User: The target is a dehydrogenase from Pseudomonadota: MNDQQWFEYHLDQLLESLNKLEALPEFAPEHISETDELFLENFQHLIESMSTHSGDWYAEGQDVINQLVRLYPQHTHLASRDLFWFFGGDCLHFLDDEEIEFYQNMEELRFQAEQQGLHFDYEALKDRFGKTTH

The starting nanobody, numbered sequentially like the target, is: EVQLVESGGGVVQPGGSLRLSCAASGFLFRVYRMSWVRQAPGKGPEWVSSIGGGGGGILYADSVKGRFTISRDNSKNTLYLQMNSLRPEDTALYYCAKEKAGRRGEYDYSSQGTLVTVSS

A model of the two together, with the target as the first chain:
């Protein structure tokens, strides 16, 4: 997986997280608050910024992840831990030492696979070496 | 310029099937939630189904669950509605709509609509 494919993987993870959030009963039009609407708008805007390679989308992503954790601690699991690693910065404070070691190893394996022209199957490696934390 | 162009409407017998299509252009189709909405003669708009960006987050109105299937092909920028087991009360003008970011049930663009008539 090259850097562009790695970027697209995380963009797809964001889309899936947004879809899960939008399906929550408390986010339905009859229940959703103005604060919730603004959060979903910010989430959508991050996806647009990444899709068009515009603005400082790394910082925007860190902000959206922090909003998720602070405003919706009961829904933090709807964003994969991959996204916390990918955006980095203050998001890394939510990862434990085992998770950080895992992601460092995955980055090294991805880099070595690219250098050797080998296929990097991240989902297979996650299933094999990933933890079962919920 | 955003454009939504639907097709596939027509006259069908009760119990029949139709497939609606909605061709989208002028925006990042893949990343936006899309909806089908219908309007029966003399009635207000009724939301039918929606599908999130990337194809997840599928929702249906209770009146169509188990009979209608929403889907999208992001490589063709096309939204679909497969309508099975059609009933006379499904008779309506059907149109597709792009949802506003963060505002489910609010649309910033809509197609003109295609008529579906279910009659014996």
């Amino acid at each position: 997986m090259n850097d562009q494919q790695w970027f697209e993987y995380h963009l797809d993870q964001l889309l899936e997280s947004l879809n899960k959030l939008e399906a929550l009963p408390e986010f339905a039009p009859e229940h959703i608050s103005e604060t919730d609407e603004l959060f979903l708008e910010n989430f959508q805007h991050l996806i647009e910024s990444m899709s068009t390679h515009s603005g400082d989308w790394y910082a925007e992503g860190q902000d959206v992840i922090n909003q998720l954790v602070r405003l919706y601690p009961q829904h933090t699991h709807l964003a994969s831990r991959d996204l916390f690693w990918f955006f980095g910065g203050d998001c890394l404070h939510f990862l434990d030492d085992e998770e950080i070691e895992f992601y460092q190893n995955m980055e090294e394996l991805r880099f070595q696979a690219e250098q050797q022209g080998l296929h990097f199957d991240y989902e297979a490696l996650k299933d094999r070496f990933g933890k079962t934390t919920h | 310029e955003v454009q939504l162009v639907e097709s596939g409407g027509g006259v069908v017998q009760p119990g029949g099937s139709l497939r609606l299509s909605c061709a989208a252009s002028g925006f990042l189709f893949r990343v936006y939630r899309m909806s089908w909405v219908r309007q029966a003669p003399g009635k207000g708009p009724e939301w039918v189904s929606s599908i999130g960006g990337g194809g997840g987050g599928i929702l249906y109105a209770d009146s169509v669950k188990g009979r209608f299937t929403i889907s999208r092909d992001n490589s063709k920028n096309t939204l679909y509605l497969q309508m099975n087991s059609l009933r006379p009360e499904d008779t309506a003008l059907y149109y597709c709509a792009k949802e506003k970011a963060g505002r489910r049930g609010e649309y910033d663009y809509s197609s003109q609509g295609t008529l579906v008539t279910v009659s014996s």

Advisor: Every structure and outcome here comes from prediction, not measurement.

User: Binder G102 lies at the edge of contact with target I32, E37, L40 and E41. What does G102->F do?

Advisor: The mutant is predicted to bind far more weakly, and the model cannot place it reliably. A phenyl ring probably lacks room against this helix. The starting design remains the template, the best so far.

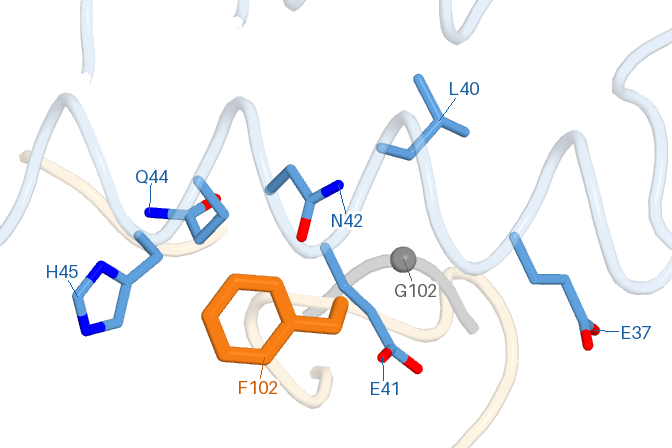
G102->F is laid onto the template's pose near target E37, L40, E41 and Q44, with the old residue gray, the new orange and the target's blue. In every panel, a dashed line is a polar contact in that particular model; some don't hold up in repeat predictions, and the text doesn't count them.

User: What about R103->N? The arginine rests against target E37 and forms salt bridges with E37 and E41.

Advisor: This is expected to reduce affinity sharply, and no dependable pose emerges. A short, neutral amide presumably cannot replace a long cation beside these glutamates.

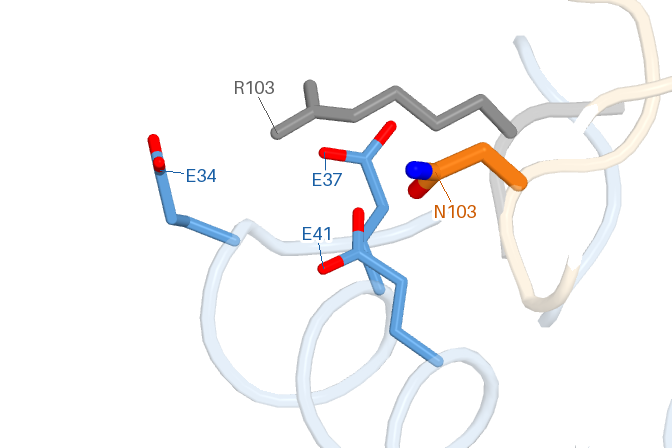
R103->N is overlaid on the template's pose beside target E34, E37 and E41.

User: Next is G56->E/R104->K. Binder G56 grazes target N19, while R104 lies against target E22 and P29 and hydrogen-bonds to the E22 backbone.

Advisor: The pair is less likely to bind, by the model, and its placement is uncertain. Lysine may miss arginine's hydrogen bonding, or glutamate may be repelled by the acidic target.

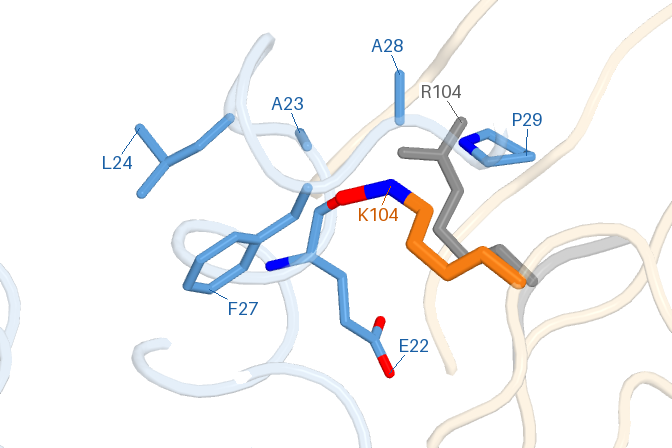
R104->K is shown with target E22, F27 and P29.

User: And G52->N/R103->N? Binder G52 only brushes target N19, and R103 pairs with target E37 and E41.

Advisor: Predicted binding is far weaker, with no trustworthy pose. R103->N is already costly alone, so this says little about G52->N.

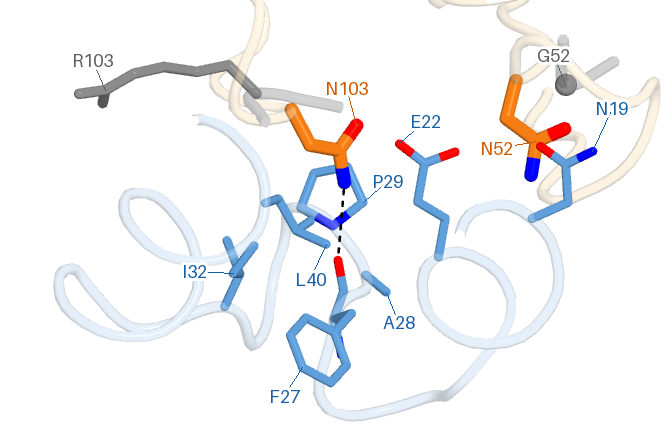
G52->N/R103->N appears with target N19, E22, P29 and L40.

User: How does L28->V/R103->K fare? Binder L28 scarcely reaches target S51 and T52, and R103 has those same salt bridges.

Advisor: It is predicted to bind more tightly and becomes the template. V28 packs against target E48, and K103 keeps its packing and salt bridge with target E37, though not the bridge to E41. Binder R104 adds contacts with target L40 and the F27 backbone, while binder E99 comes near the like-charged target E22. Lysine seems to preserve the charge that asparagine lacks, but neither substitution can be credited alone.

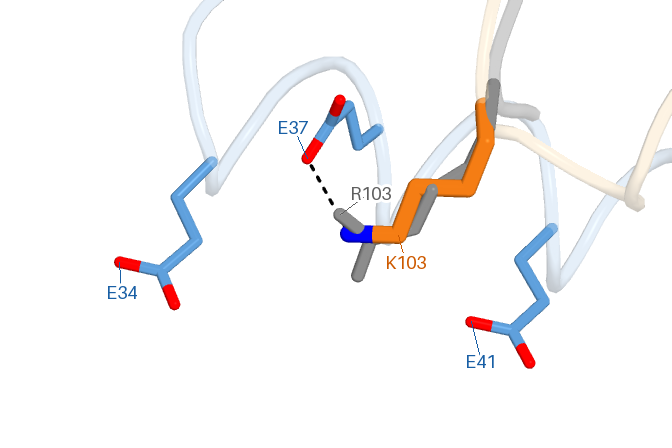
R103->K is drawn beside target E34, E37 and E41.

User: Binder R104 now hydrogen-bonds to the backbones of target E22 and F27 and lies against E22, P29 and L40. What happens with R104->T?

Advisor: The model makes binding much less likely. Threonine retains only the contact with target P29, probably being too short to reach the rest. A new backbone hydrogen bond from binder G56 to target N19 does not compensate.

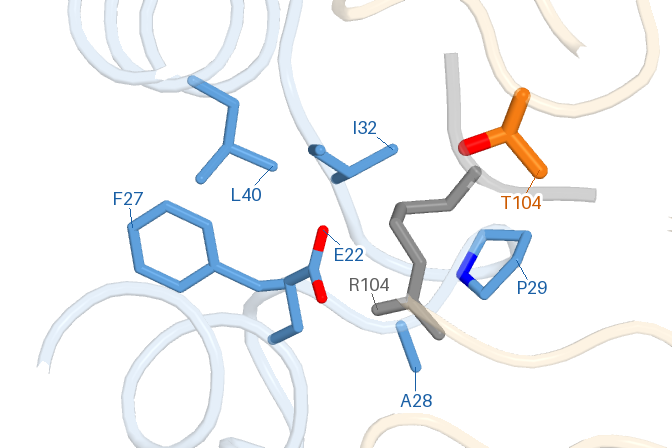
R104->T is shown among target E22, F27, P29 and L40.

User: Binder G57 makes only glancing contact with target N19. What of G57->L?

Advisor: A large drop in affinity is expected, with no reliable pose. The loop may need glycine's small size or backbone freedom.

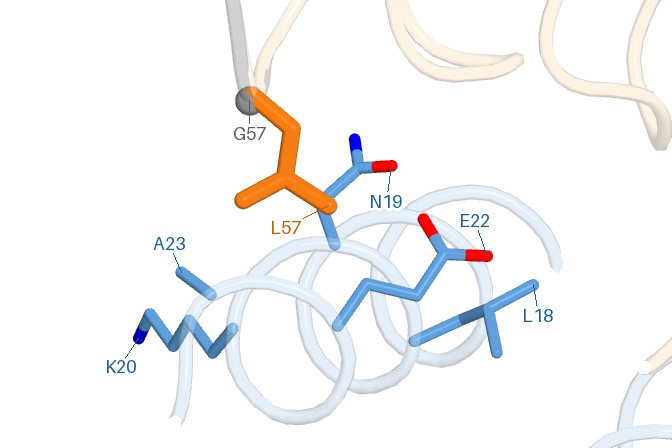
G57->L is laid onto the template's pose near target N19, E22 and A23.

User: Consider G53->L/R104->V. Binder G53 lightly touches target L15 and N19, and R104 spans target E22, F27, P29 and L40.

Advisor: This mutant is predicted to bind much more weakly and cannot be confidently positioned. Valine cannot make arginine's side-chain hydrogen bonds, and leucine may crowd the target helix, so either could contribute.

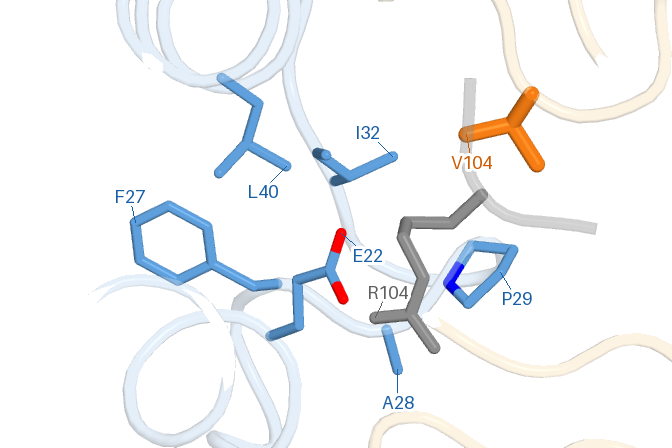
R104->V appears with target E22, F27, P29 and L40.

User: What about V28->L/R30->D? Binder V28 contacts target E48, while R30 rests on target L11 and forms salt bridges with E8 and D12.

Advisor: Together they are expected to reduce affinity. L28 packs against target E48 and S51, and D30 against target L15. The salt bridges from position 30 disappear, as does one between binder R33 and target E22. Aspartate near an acidic patch is a plausible cause, though its effect is not isolated.

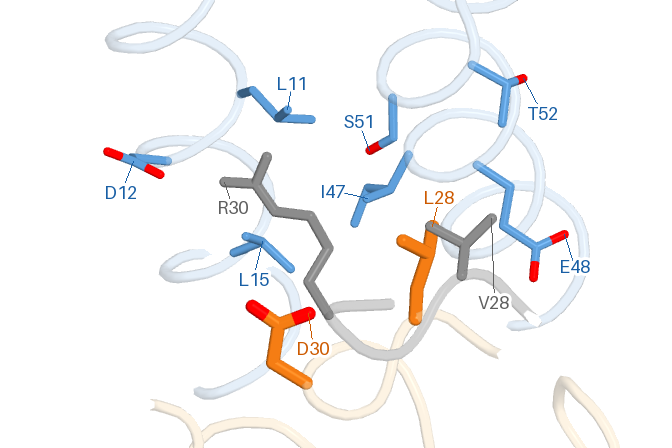
V28->L/R30->D is drawn with target D12, L15, E48 and S51.

User: Binder G56 and G57 both skim target N19. How does G56->A/G57->N do?

Advisor: It is far less likely to bind, by the model, which finds no convincing pose. As with G57->L, the loop may tolerate side chains poorly.

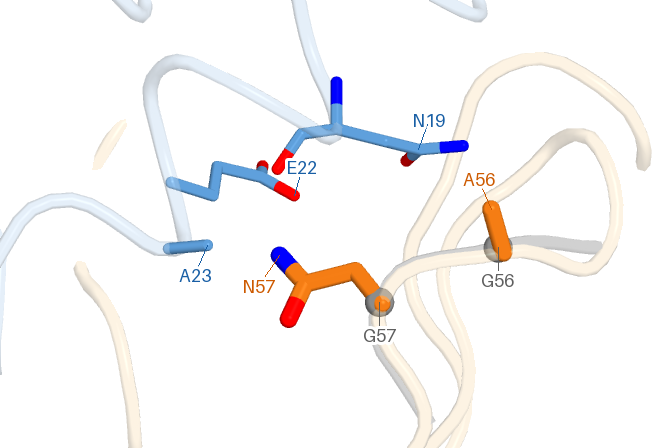
G56->A/G57->N is overlaid on the template's pose beside target N19, E22 and A23.

User: And V28->N, where the valine sits against target E48?

Advisor: This mutant is predicted to bind far more tightly and is the new template. N28 hydrogen-bonds to target S51, suggesting that a small amide suits this polar stretch of helix better than a hydrophobic group.

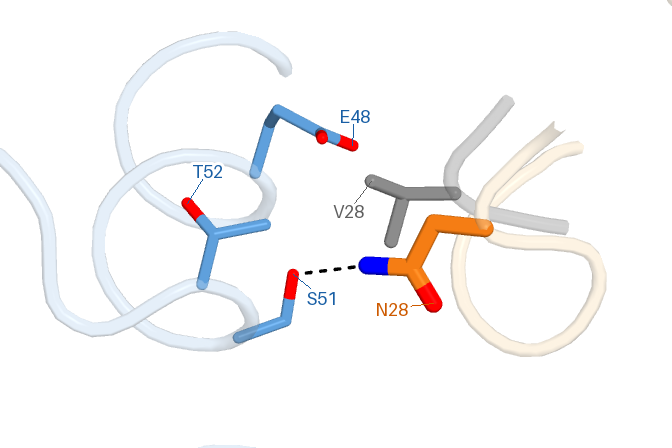
V28->N is shown beside target E48, S51 and T52.

User: In this template, the backbone of binder G53 hydrogen-bonds to target N19. What does G53->L do alone?

Advisor: It is expected to reduce affinity greatly, leaving the pose uncertain. Glycine probably lets the backbone approach the target helix more closely than leucine allows.

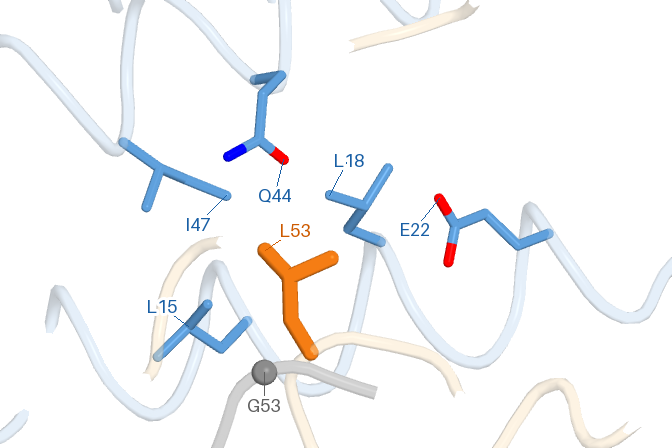
G53->L appears with target L15, L18, E22 and Q44.

User: Binder G105 has marginal contact with target P29. What follows from G105->P?

Advisor: Much weaker binding is predicted. Proline makes no consistent target contact, and neighboring binder R104 loses its packing against target E22 and its hydrogen bond to the F27 backbone. The rigid ring likely distorts the loop that positions the arginine.

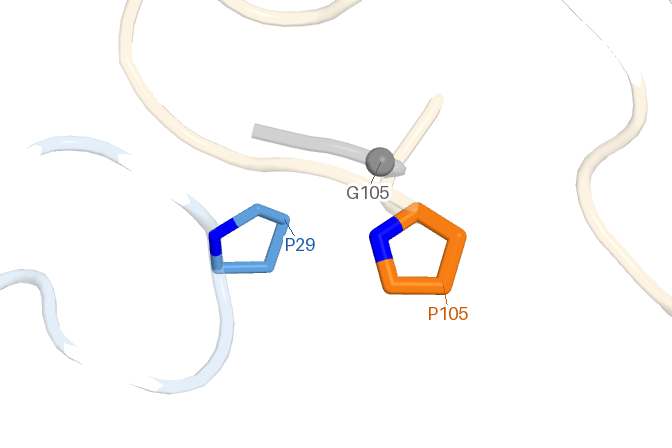
G105->P is drawn next to target P29.

User: Take V31->Y/G57->Y. Binder V31 touches target I47 and makes a backbone hydrogen bond to Q44, while G57 grazes target N19.

Advisor: By the model, this pair is much less likely to bind. Y31 keeps valine's contacts, adds target L11, L15 and S51, and hydrogen-bonds to D12. Y57 lies against target E22, I32, E37 and L40, hydrogen-bonding to E37. However, the pose shifts: binder N28 loses its bond to target S51, and binder R30 its bridge to target E8. The rings seem to gain contacts by displacing a better arrangement.

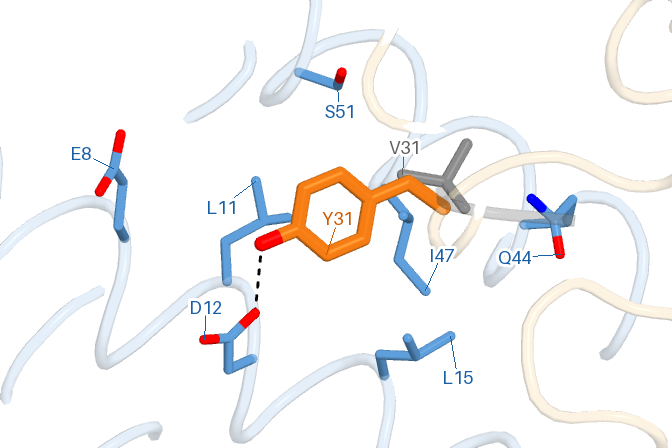
V31->Y is shown among target L11, D12, L15, Q44 and I47.

User: Binder A101 rests on target Q44. What about A101->Y?

Advisor: Expected affinity falls steeply. Tyrosine packs against target E41, Q44 and H45 and hydrogen-bonds to the backbones of the latter two, while binder K103 loses its packing against target E37. These contacts do not readily explain so large a loss.

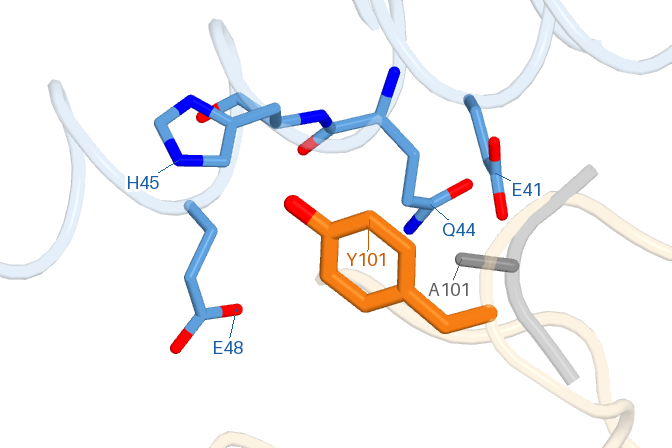
A101->Y appears beside target E41, Q44 and H45.

User: What does R30->I/E106->R do? Binder R30 bridges to target E8 and D12 and touches L11, whereas binder E106 has no persistent target contact.

Advisor: The pair is expected to enhance affinity and becomes the template. I30 packs against target L15, and R106 has no steady partner. Binder N28 gains a hydrogen bond to target E48, though binder G53 loses its bond to target N19. Hydrophobic packing may help, as may removing a negative charge near an acidic target, but the two effects cannot be separated.

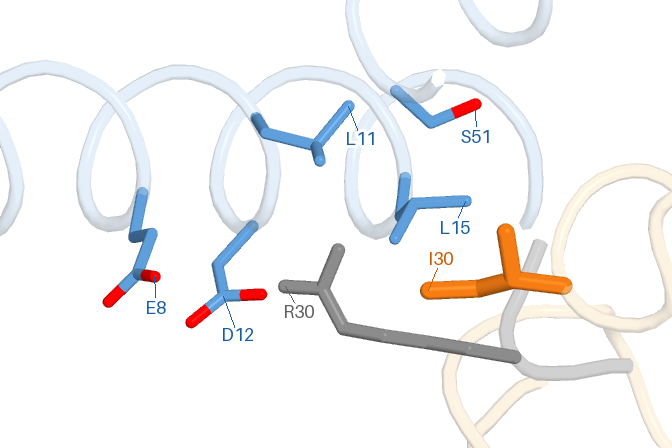
R30->I is drawn with target E8, L11, D12 and L15.

User: Binder G54 just brushes target L15. How does G54->Y fare?

Advisor: It is predicted to bind far more weakly, despite packing against target L15 and E16 and making a backbone hydrogen bond to N19. The contacts offer no explanation, though the loop may need glycine's flexibility.

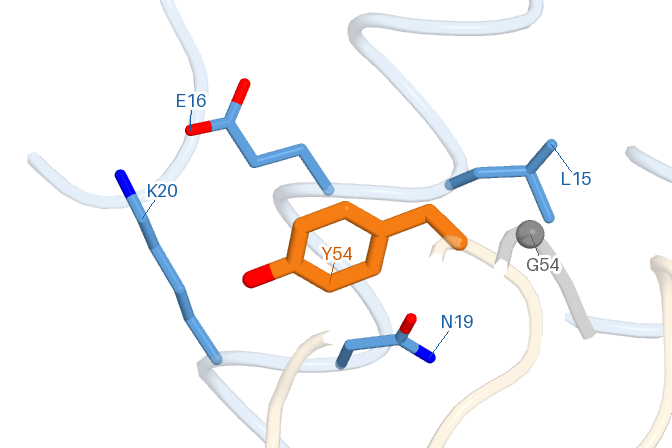
G54->Y is shown near target L15, E16 and N19.

User: And N28->Q/V31->T? Binder N28 hydrogen-bonds to target E48 and S51. Binder V31 lies against target Q44, I47 and E48, with a backbone hydrogen bond to Q44.

Advisor: The model rates binding much less likely. Q28 touches target E48, S51 and T52 but hydrogen-bonds only to the S51 backbone. T31 keeps the contacts with target Q44 and hydrogen-bonds to E48, but loses I47. The longer amide may fit poorly, or threonine may sacrifice useful hydrophobic contact.

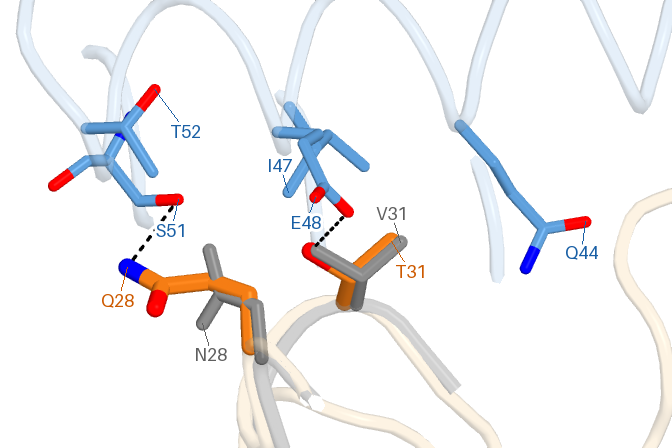
N28->Q/V31->T appears with target Q44, I47, E48 and S51.

User: Which design ranks highest overall?

Advisor: The template carrying L28->N/R30->I/R103->K/E106->R is predicted to bind far more tightly than the start, with a confidently modelled interface. Its sequence is: EVQLVESGGGVVQPGGSLRLSCAASGFNFIVYRMSWVRQAPGKGPEWVSSIGGGGGGILYADSVKGRFTISRDNSKNTLYLQMNSLRPEDTALYYCAKEKAGKRGRYDYSSQGTLVTVSS

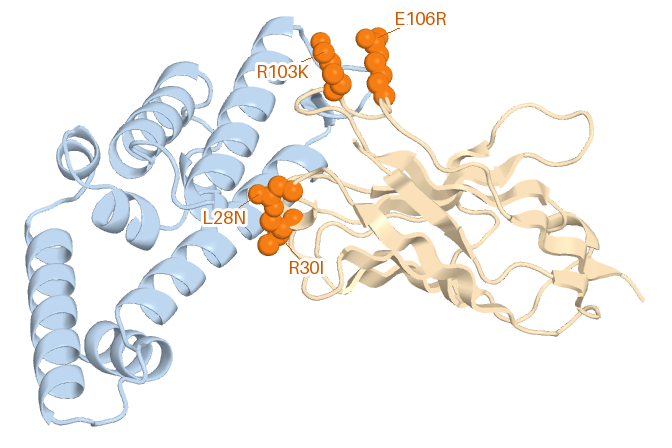
The final complex shows the target in pale blue and the binder in pale orange, with side chains that differ from the start as orange spheres.

User: What does this target want from a binder?

Advisor: The predictions favor a short amide at binder position 28, hydrogen-bonding to target E48 and S51. Modest hydrophobic side chains appear to suit positions 30 and 31, against target L15 and I47 respectively, although both are only varied alongside other positions. The backbones of binder V31 and G102 hold target Q44.

Positive charge meets the acidic surface: binder R33 pairs with target E22, and binder K103 with target E37. Position 104 favors arginine, which reaches the backbones of target E22 and F27 and lies against P29, I32 and L40.

The predictions argue against shortening binder R104, placing asparagine at 103, proline at 105 or aromatic rings at 101 and 102, and possibly against an acid at 30. They also favor keeping the glycines at 53, 54 and 57, where larger side chains fare poorly even when they add contacts.